# Design review: a nanobody against a hymenopteran globin

The nanobody covered a mostly helical surface on a globin domain-containing protein from Hymenoptera, where alanines and other nonpolar residues lay among charged and polar side chains. All structures and outcomes here came from a structural model, so they are plausible predictions that have not been tested by experiment.

Target sequence: MTGIFNRFFGFWTNDSKIDEATGLTERQKRLVQNTWAIIKKDQVASGCAVMLAYFKKYPEHQRSFPAFKDMPIDQLNNNKKFQAHCAGIIATISTVIDSLQDAELLVANIVVFAERHRKRGQTIKSFEDLKPVIAEVLREALGKQFTLEVEEAWNKTLDVFFSKIYEVLG

Starting nanobody: EVQLVESGGGLVQAGGSLGLSCSASGLNLPFFSMGWYRQAPGKQREFVARIHLGGSADYADTVKGRFTISRDNAKNTVYLQMNSLKPEDTAVYYCSSDGVFNNEYWGQGTLVTVSS

Here is the predicted structure of the unmutated complex.
Amino acid sequence: MTGIFNRFFGFWTNDSKIDEATGLTERQKRLVQNTWAIIKKDQVASGCAVMLAYFKKYPEHQRSFPAFKDMPIDQLNNNKKFQAHCAGIIATISTVIDSLQDAELLVANIVVFAERHRKRGQTIKSFEDLKPVIAEVLREALGKQFTLEVEEAWNKTLDVFFSKIYEVLG
Amino acid sequence: EVQLVESGGGLVQAGGSLGLSCSASGLNLPFFSMGWYRQAPGKQREFVARIHLGGSADYADTVKGRFTISRDNAKNTVYLQMNSLKPEDTAVYYCSSDGVFNNEYWGQGTLVTVSS
């Protein structure tokens, strides 16, 4: 009896407990993963929505992509290399989201991504500008499903992702 | 060049149905939220329906349960199925791409007239 109660009580406590590595509860991790499942159904569309919005708001950051730097935004829609790059961004985010329950794997996935970008000379500024763009695309993509609770969970997740990127680039 | 073209408008009796289409060129519709708006004579343009990037749909209260927005990504086309039409649904209907940072494109509109 006691062991069964402790296991259920521990599970209930663990579900409400904040994971110190992420700042997320287990419920918040599930909210992020369930809403991300909607987005990742079409990696090209979702990745292009993010990158087109990013280049629209921050045209200067397009120059750090040599294959695309002189291409008008309205032509990027049909560029297959751009589409493939955008799908790759979604695949990378998916890997991070899928590892939310395993803090060591989560951090490792983010560090590998950030190291690749450090070697290419990507700046903290470019990621600081990307973060709010991703947040706004999530809001638009999910519509009314982007509740206050979902938004809070996503903000914490993006904070973890980008703070680790900043640590590696710094 | 980006171009949105609506079609399917016309005259229909109250209680009837009508399907609208919006075809896009120069714009890949799956990359955008898409919406339908309408403007009756002497009134401001008002929201009708939106289909989000993730596929969920929102409707104005005045059309909820009667209108259905959908998209066919293979045809690069958005649809508005309008059922149980009322005279107050009479308007020019516009297709729009809703941008994240106000990057919107609009069609020229198609007239729907519902006779009593």

Numbering runs sequentially along each chain, without an antibody scheme, and every change was made in the binder. At the start, its CDR1 loop lay against target V44, A45, C48 and N77, CDR2 reached target A49 and E140 through K144, and CDR3 covered target A53, K56, E136 and V137.

## Round 1: F31Y/F32H/L53Q

In CDR1, F31 rested against target V44, A45, C48, N77 and Q83, while F32 grazed target L52 and N77. In CDR2, L53 met target A49 and A141. Replacing all three made predicted affinity fall sharply, and the starting sequence remained the working design.

The variant could not be placed reliably on the target. Each change added polarity near nonpolar surface, a possible cost, but their effects could not be separated.

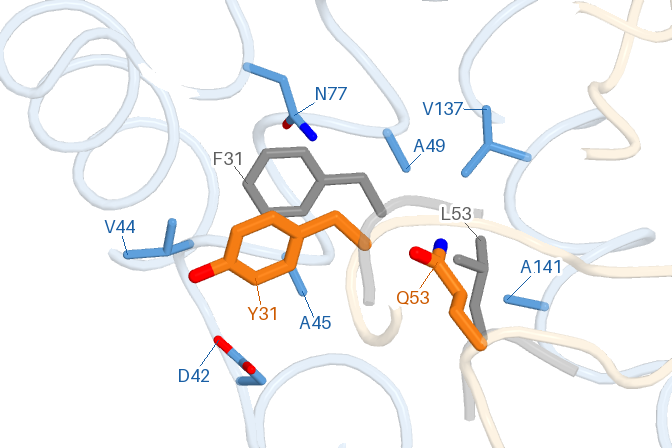
F31Y and L53Q near target V44, A45, A49 and A141, with old side chains gray, new ones orange and target residues blue. Dashes in these pictures mark polar contacts in a single prediction; the text goes by what most predictions agree on, which may be fewer bonds.

## Round 2: H52R/L53F/F101Q

H52 in CDR2 hydrogen-bonded to the backbone of target E140 and touched G143, while binder L53 met target A49 and A141. F101 in CDR3 lay on target A53, K57, V133 and E136. Predicted affinity rose, and all three changes entered the working design.

R52 kept the backbone bond, and F53 extended its predecessor's contacts to target V137 and E140. Q101 touched target A49 and L52 and hydrogen-bonded to E140. Elsewhere, binder E104 gained a salt bridge with target K56 and the V100 backbone bonded to target E140, although G54 lost its backbone bond to target A141. Broader aromatic coverage and more partners for the glutamate may both have helped, but no change was isolated.

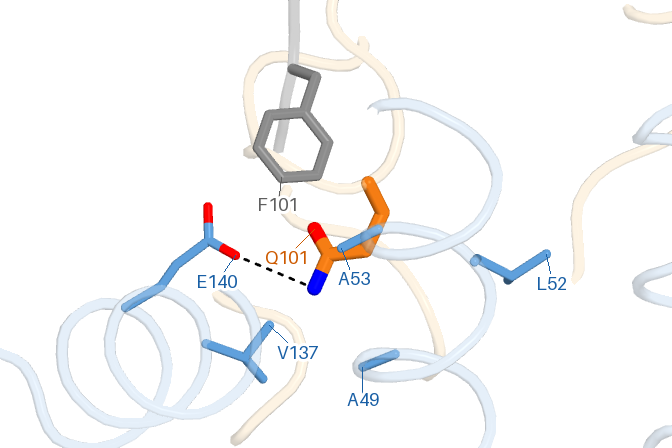
F101Q near target A49, L52 and E140, with the old binder laid onto the new pose.

## Round 3: V100N

V100 in CDR3, whose backbone hydrogen-bonded to target E140, became asparagine. The result was a large fall in predicted affinity, and valine stayed.

No dependable binding arrangement emerged. Asparagine offers the same backbone groups, so the loss probably reflected valine's nonpolar surface or its influence on loop shape.

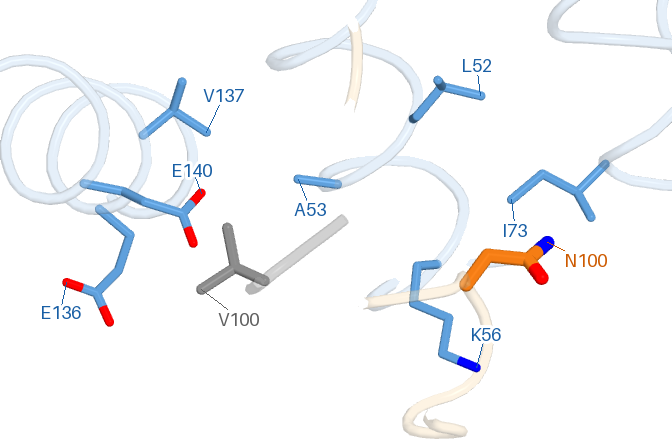
V100N laid onto the earlier pose, near target A53, E136, V137 and E140.

## Round 4: P30K

Lysine replaced P30, a CDR1 residue in faint contact with target A45. Predicted affinity fell, so the working design kept proline.

K30 formed a salt bridge with target D42 and leaned on A45, but binder N28 lost its hydrogen bonding to target N77. The new charge pair apparently did not repay the disturbance to the loop.

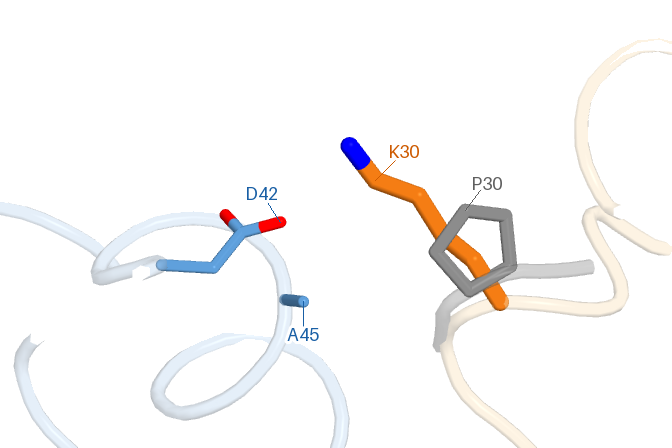
P30K beside target D42 and A45.

## Round 5: G54L

G54 in CDR2, by now without a consistent target partner, became leucine. This raised predicted affinity, and L54 was carried forward.

The leucine reached target I38 and I39, and neighbouring F53 gained contact with target A45. Binder N28 gave up a hydrogen bond to target N77, and R52 lost some contact with target E140. Burying leucine against the isoleucines probably outweighed those losses by extending the hydrophobic interface.

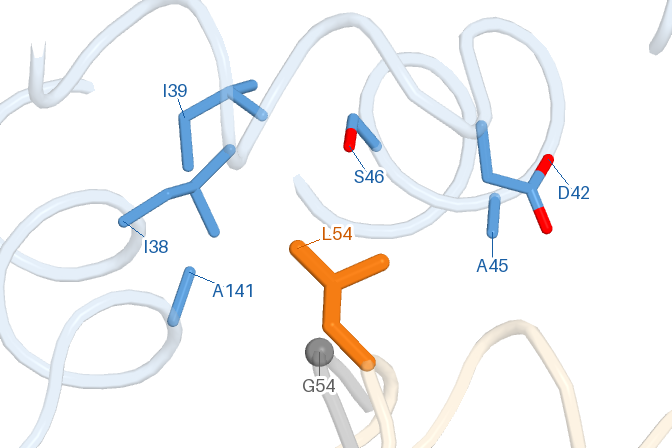
G54L with target I38, I39, A45 and A141.

## Round 6: S33I/G99L/N102R

S33 in CDR1 hydrogen-bonded to target E140. In CDR3, G99 and N102 only brushed target E140 and K56, respectively. With all three replaced, predicted affinity fell and the set was dropped.

I33 touched target E140 without a hydrogen bond, L99 settled against target L52, A53 and K56, and R102 found no lasting partner. Target E140 also lost its bond to the V100 backbone, though it gained a salt bridge with binder R52. Lost hydrogen bonding around this carboxylate may have cancelled the benefit of added packing.

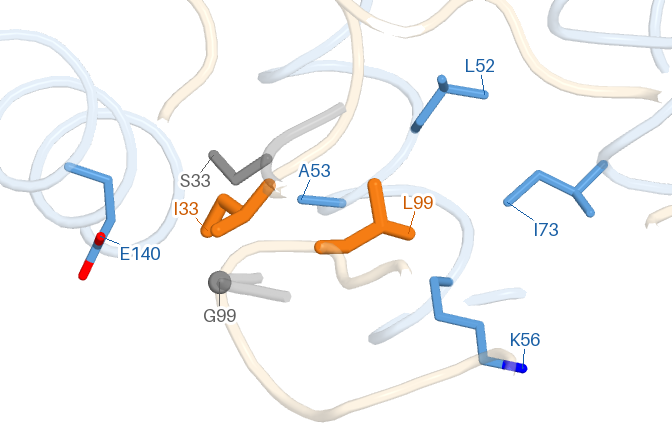
G99L and S33I near target L52, K56 and E140, with the old binder laid onto the new pose.

## Round 7: S33N

The binder serine that hydrogen-bonded to target E140 was changed alone, to asparagine. Predicted affinity fell steeply, and S33 was retained.

N33 still bonded to target E140, and the N102 backbone gained a bond to target K56. However, backbone hydrogen bonds from binder E1 to target D74, and from binder G26 and N28 to target N77, disappeared. Accommodating the longer amide may have shifted the nanobody away from that edge of the site.

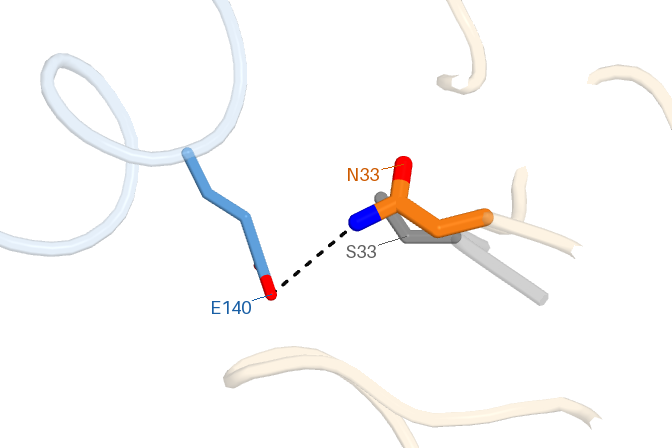
S33N beside target E140.

## Round 8: G26S/L27P/P30T

These changes all lay in CDR1. The G26 backbone bonded to target N77, L27 skimmed target I73 and N77, and P30 lightly met target A45. A large drop in predicted affinity left the working design as it was.

The model found no convincing placement. Removing glycine and relocating proline both alter the shapes a backbone can adopt, so a distorted loop was a plausible cause.

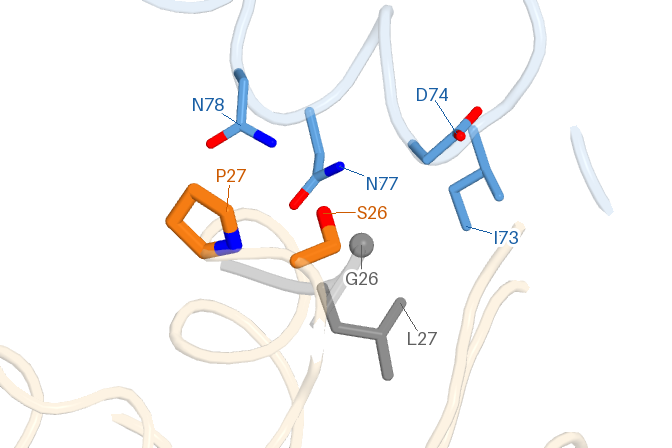
G26S and L27P laid onto the earlier pose, near target I73, D74, N77 and N78.

## Round 9: P30T/F31V/L54F

P30 grazed target A45, F31 occupied the patch formed by target V44, A45, C48, L52, N77 and Q83, and L54 covered target I38 and I39. Predicted affinity fell far below that of the working design, and none of the changes was kept.

The nanobody adopted a different pose, with V31 against target A21, A103, E104 and V107, and F54 against target E167 and V168. The move suggested that the original fit had been lost, perhaps partly because valine could not fill the space of the F31 ring.

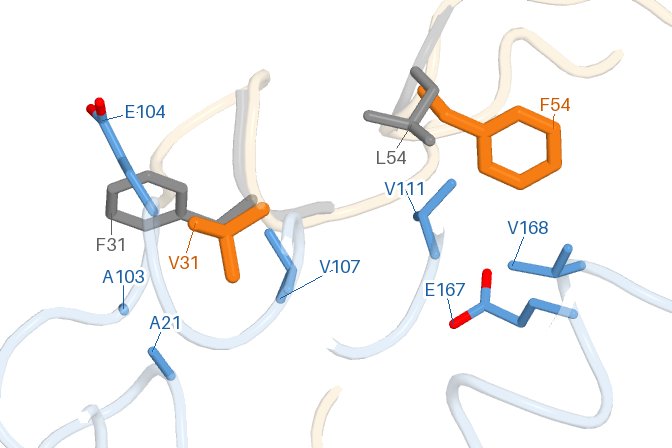
F31V and L54F near target A21, V107, E167 and V168, with the old binder laid onto the new pose.

## Round 10: R52K

R52 in CDR2 bonded to the backbone of target E140 and rested against G143. Exchanging it for lysine lowered predicted affinity, so arginine remained.

K52 preserved the charge and the backbone bond, but lay against target E140 instead of G143. Arginine's flat, longer-reaching guanidinium group may have suited this helix end better than a compact amine.

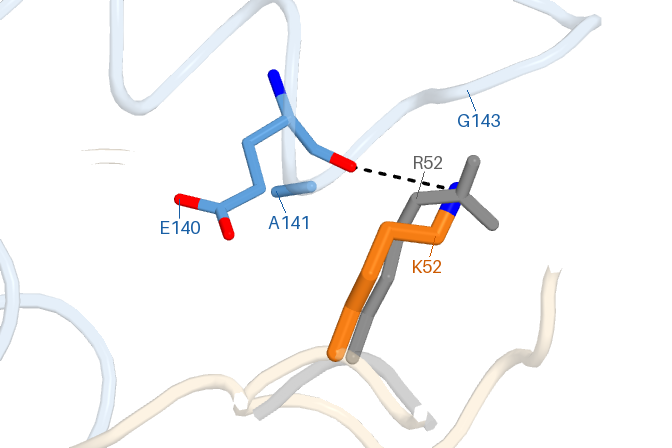
R52K with target E140, A141 and G143.

## Round 11: R52H/V100L/Y105A

R52, the partner of target E140 and G143, reverted to histidine alongside two CDR3 changes. V100 had contacted target A53, E136, V137 and E140, while Y105 had only brushed target I73. Predicted affinity fell heavily, and the variant was set aside.

Its position on the target was too uncertain to assign contacts. Shortening residue 52 while reshaping residue 100 could have upset the fit around target E140, though a role for Y105A could not be excluded.

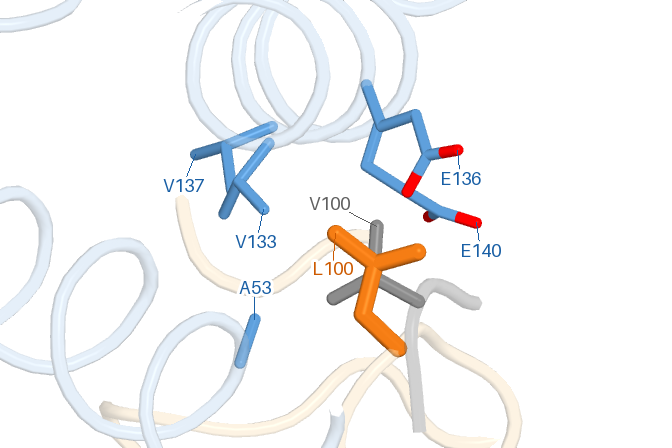
V100L near target A53, V133, E136, V137 and E140.

## Round 12: F31Y/S33N/F53M

F31 sat in the patch around target V44 and C48, and S33 bonded to target E140. F53 spanned target A45, S46 and A49 on one helix and V137, E140 and A141 on another. Together, the substitutions brought a steep fall in predicted affinity and were discarded.

No trustworthy complex was obtained. S33N had been very costly alone and might have sufficed here, so little could be learned about the other two changes.

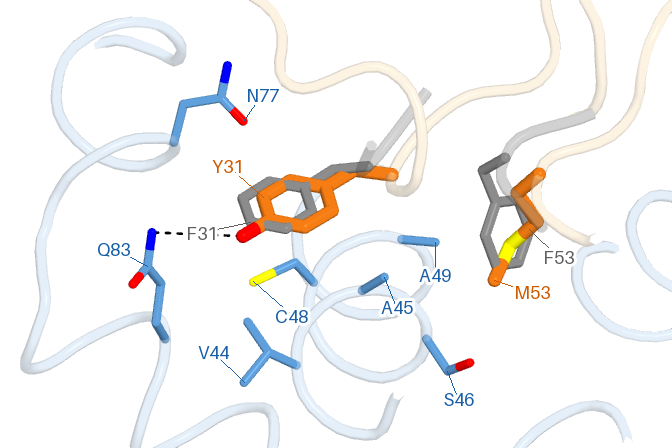
F31Y and F53M among target V44, A45, S46, C48 and A49.

## Round 13: G26Y/P30I/V100M

In CDR1, G26 made a backbone bond to target N77 and P30 skimmed target A45. In CDR3, V100 lay between target A53 and the helix carrying E140. Predicted affinity dropped sharply, leaving the working design unchanged.

Without a reliable pose, contacts could not explain the result. As in round 8, replacing both the glycine and the proline may have changed the shape of CDR1.

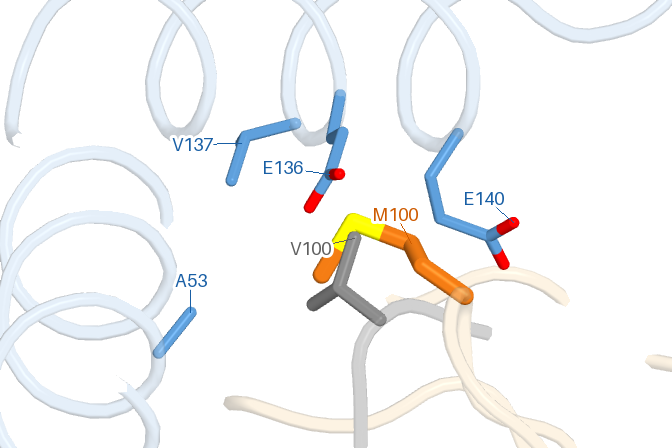
V100M near target A53, E136, V137 and E140.

## Round 14: F31L

Leucine replaced the CDR1 phenylalanine that touched target V44, A45, C48, L52, N77 and Q83. The fall in predicted affinity was large, and F31 stayed.

The model could no longer settle on a binding mode. Because leucine is also hydrophobic, this single change suggested that the patch needed the breadth and flat shape of an aromatic ring.

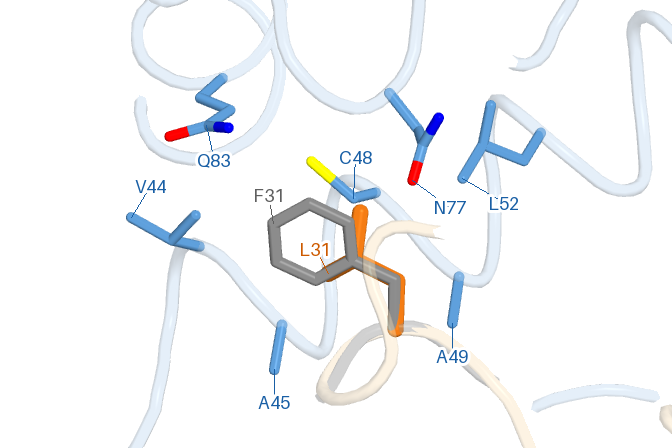
F31L laid onto the earlier pose, among target V44, C48, L52, N77 and Q83.

## Round 15: Q101R

Q101 in CDR3, which in the current working design made a backbone hydrogen bond to target K56, became arginine. Predicted affinity went down, and glutamine was kept.

R101 lay against target R139, and the bond to target K56 was absent. Both that loss and the closeness of like charges probably contributed.

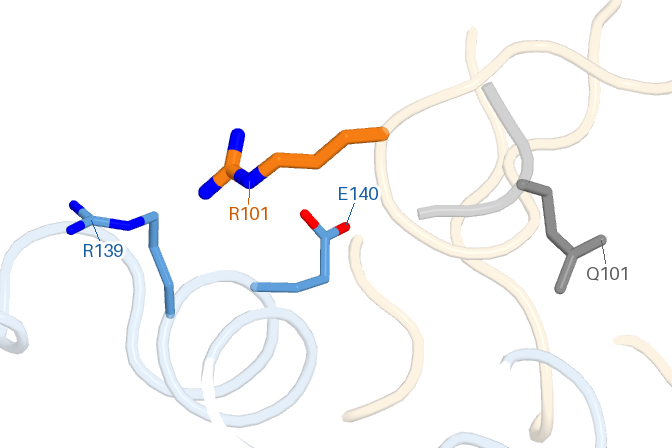
Q101R near target R139 and E140, with the old binder laid onto the new pose.

## Round 16: D58F

D58 in CDR2 had only marginal contact with target K144. With phenylalanine there, predicted affinity fell markedly, and the change was not adopted.

No credible pose remained, and so faint a contact did not explain so large a loss. The aspartate may have supported CDR2 or offset nearby positive charge, since binder K64 also lay close to target K144.

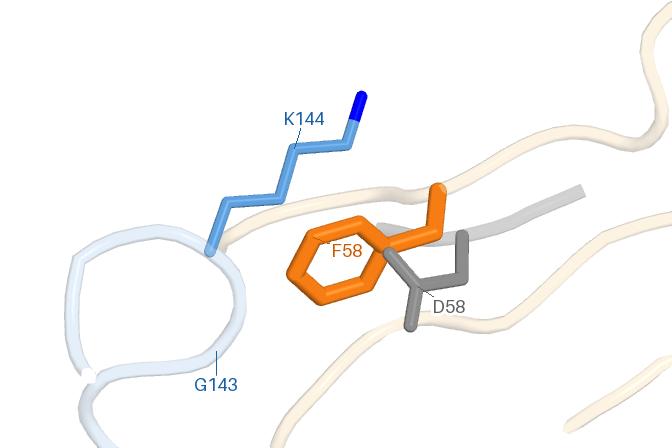
D58F beside target G143 and K144.

## Round 17: N28H/F31Y/V100M

N28 in CDR1 hydrogen-bonded to target N77 and N78, and F31 filled the patch beside target Q83. V100 touched target A53, E136 and V137, with its backbone bonded to E140. Predicted affinity fell, and the working design stood.

H28 touched target N77 but lacked the asparagine's hydrogen bonds. Y31 stayed in the patch and bonded to target Q83, while M100 lost the contact with target A53 and the backbone bond to E140. Binder R52 gained a salt bridge with target E140, but the lost bonds may have mattered more. Y31 and M100 could evidently be accommodated, which argued against blaming either alone for earlier losses.

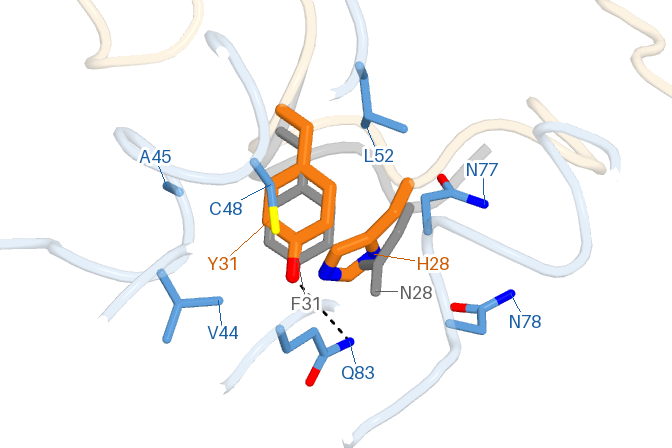
F31Y and N28H near target V44, C48, N77, N78 and Q83.

## The resulting design

The best design was the one from round 5, carrying H52R/L53F/G54L/F101Q. Its predicted affinity was far above that of the starting nanobody, and its interface was modelled with moderate confidence.

Final sequence: EVQLVESGGGLVQAGGSLGLSCSASGLNLPFFSMGWYRQAPGKQREFVARIRFLGSADYADTVKGRFTISRDNAKNTVYLQMNSLKPEDTAVYYCSSDGVQNNEYWGQGTLVTVSS

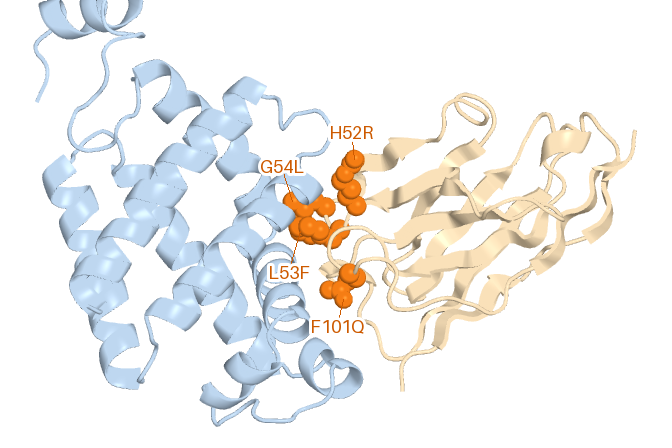
The whole final complex, with the target pale blue, the binder pale orange and side chains that differ from the start as orange spheres.

## What this target wants from a binder

The predictions favored hydrophobic coverage of the target from I38 to A53. Binder position 31 called for an aromatic ring, with phenylalanine the best supported. F53 bridged two target helices, although its benefit was never isolated. Leucine at 54, against target I38 and I39, gave the only gain traceable to a single change.

Around target E140, the favored binder residues were a small hydrogen-bonding serine at 33, arginine at 52 and a compact nonpolar valine at 100. Polar contacts held the edges: binder E1, G26 and N28 met target D74, N77 and N78, while binder Q101 and E104 met target K56.

The predictions argued against leucine at binder position 31, asparagine at 33 or 100, lysine at 30 or 52, phenylalanine at 58, and arginine at 101 near target R139. Every variant that replaced binder G26 or P30 also lost predicted affinity. Overall, they favored extending nonpolar contact while preserving the shape of CDR1 and the hydrogen bonds around target N77 and E140.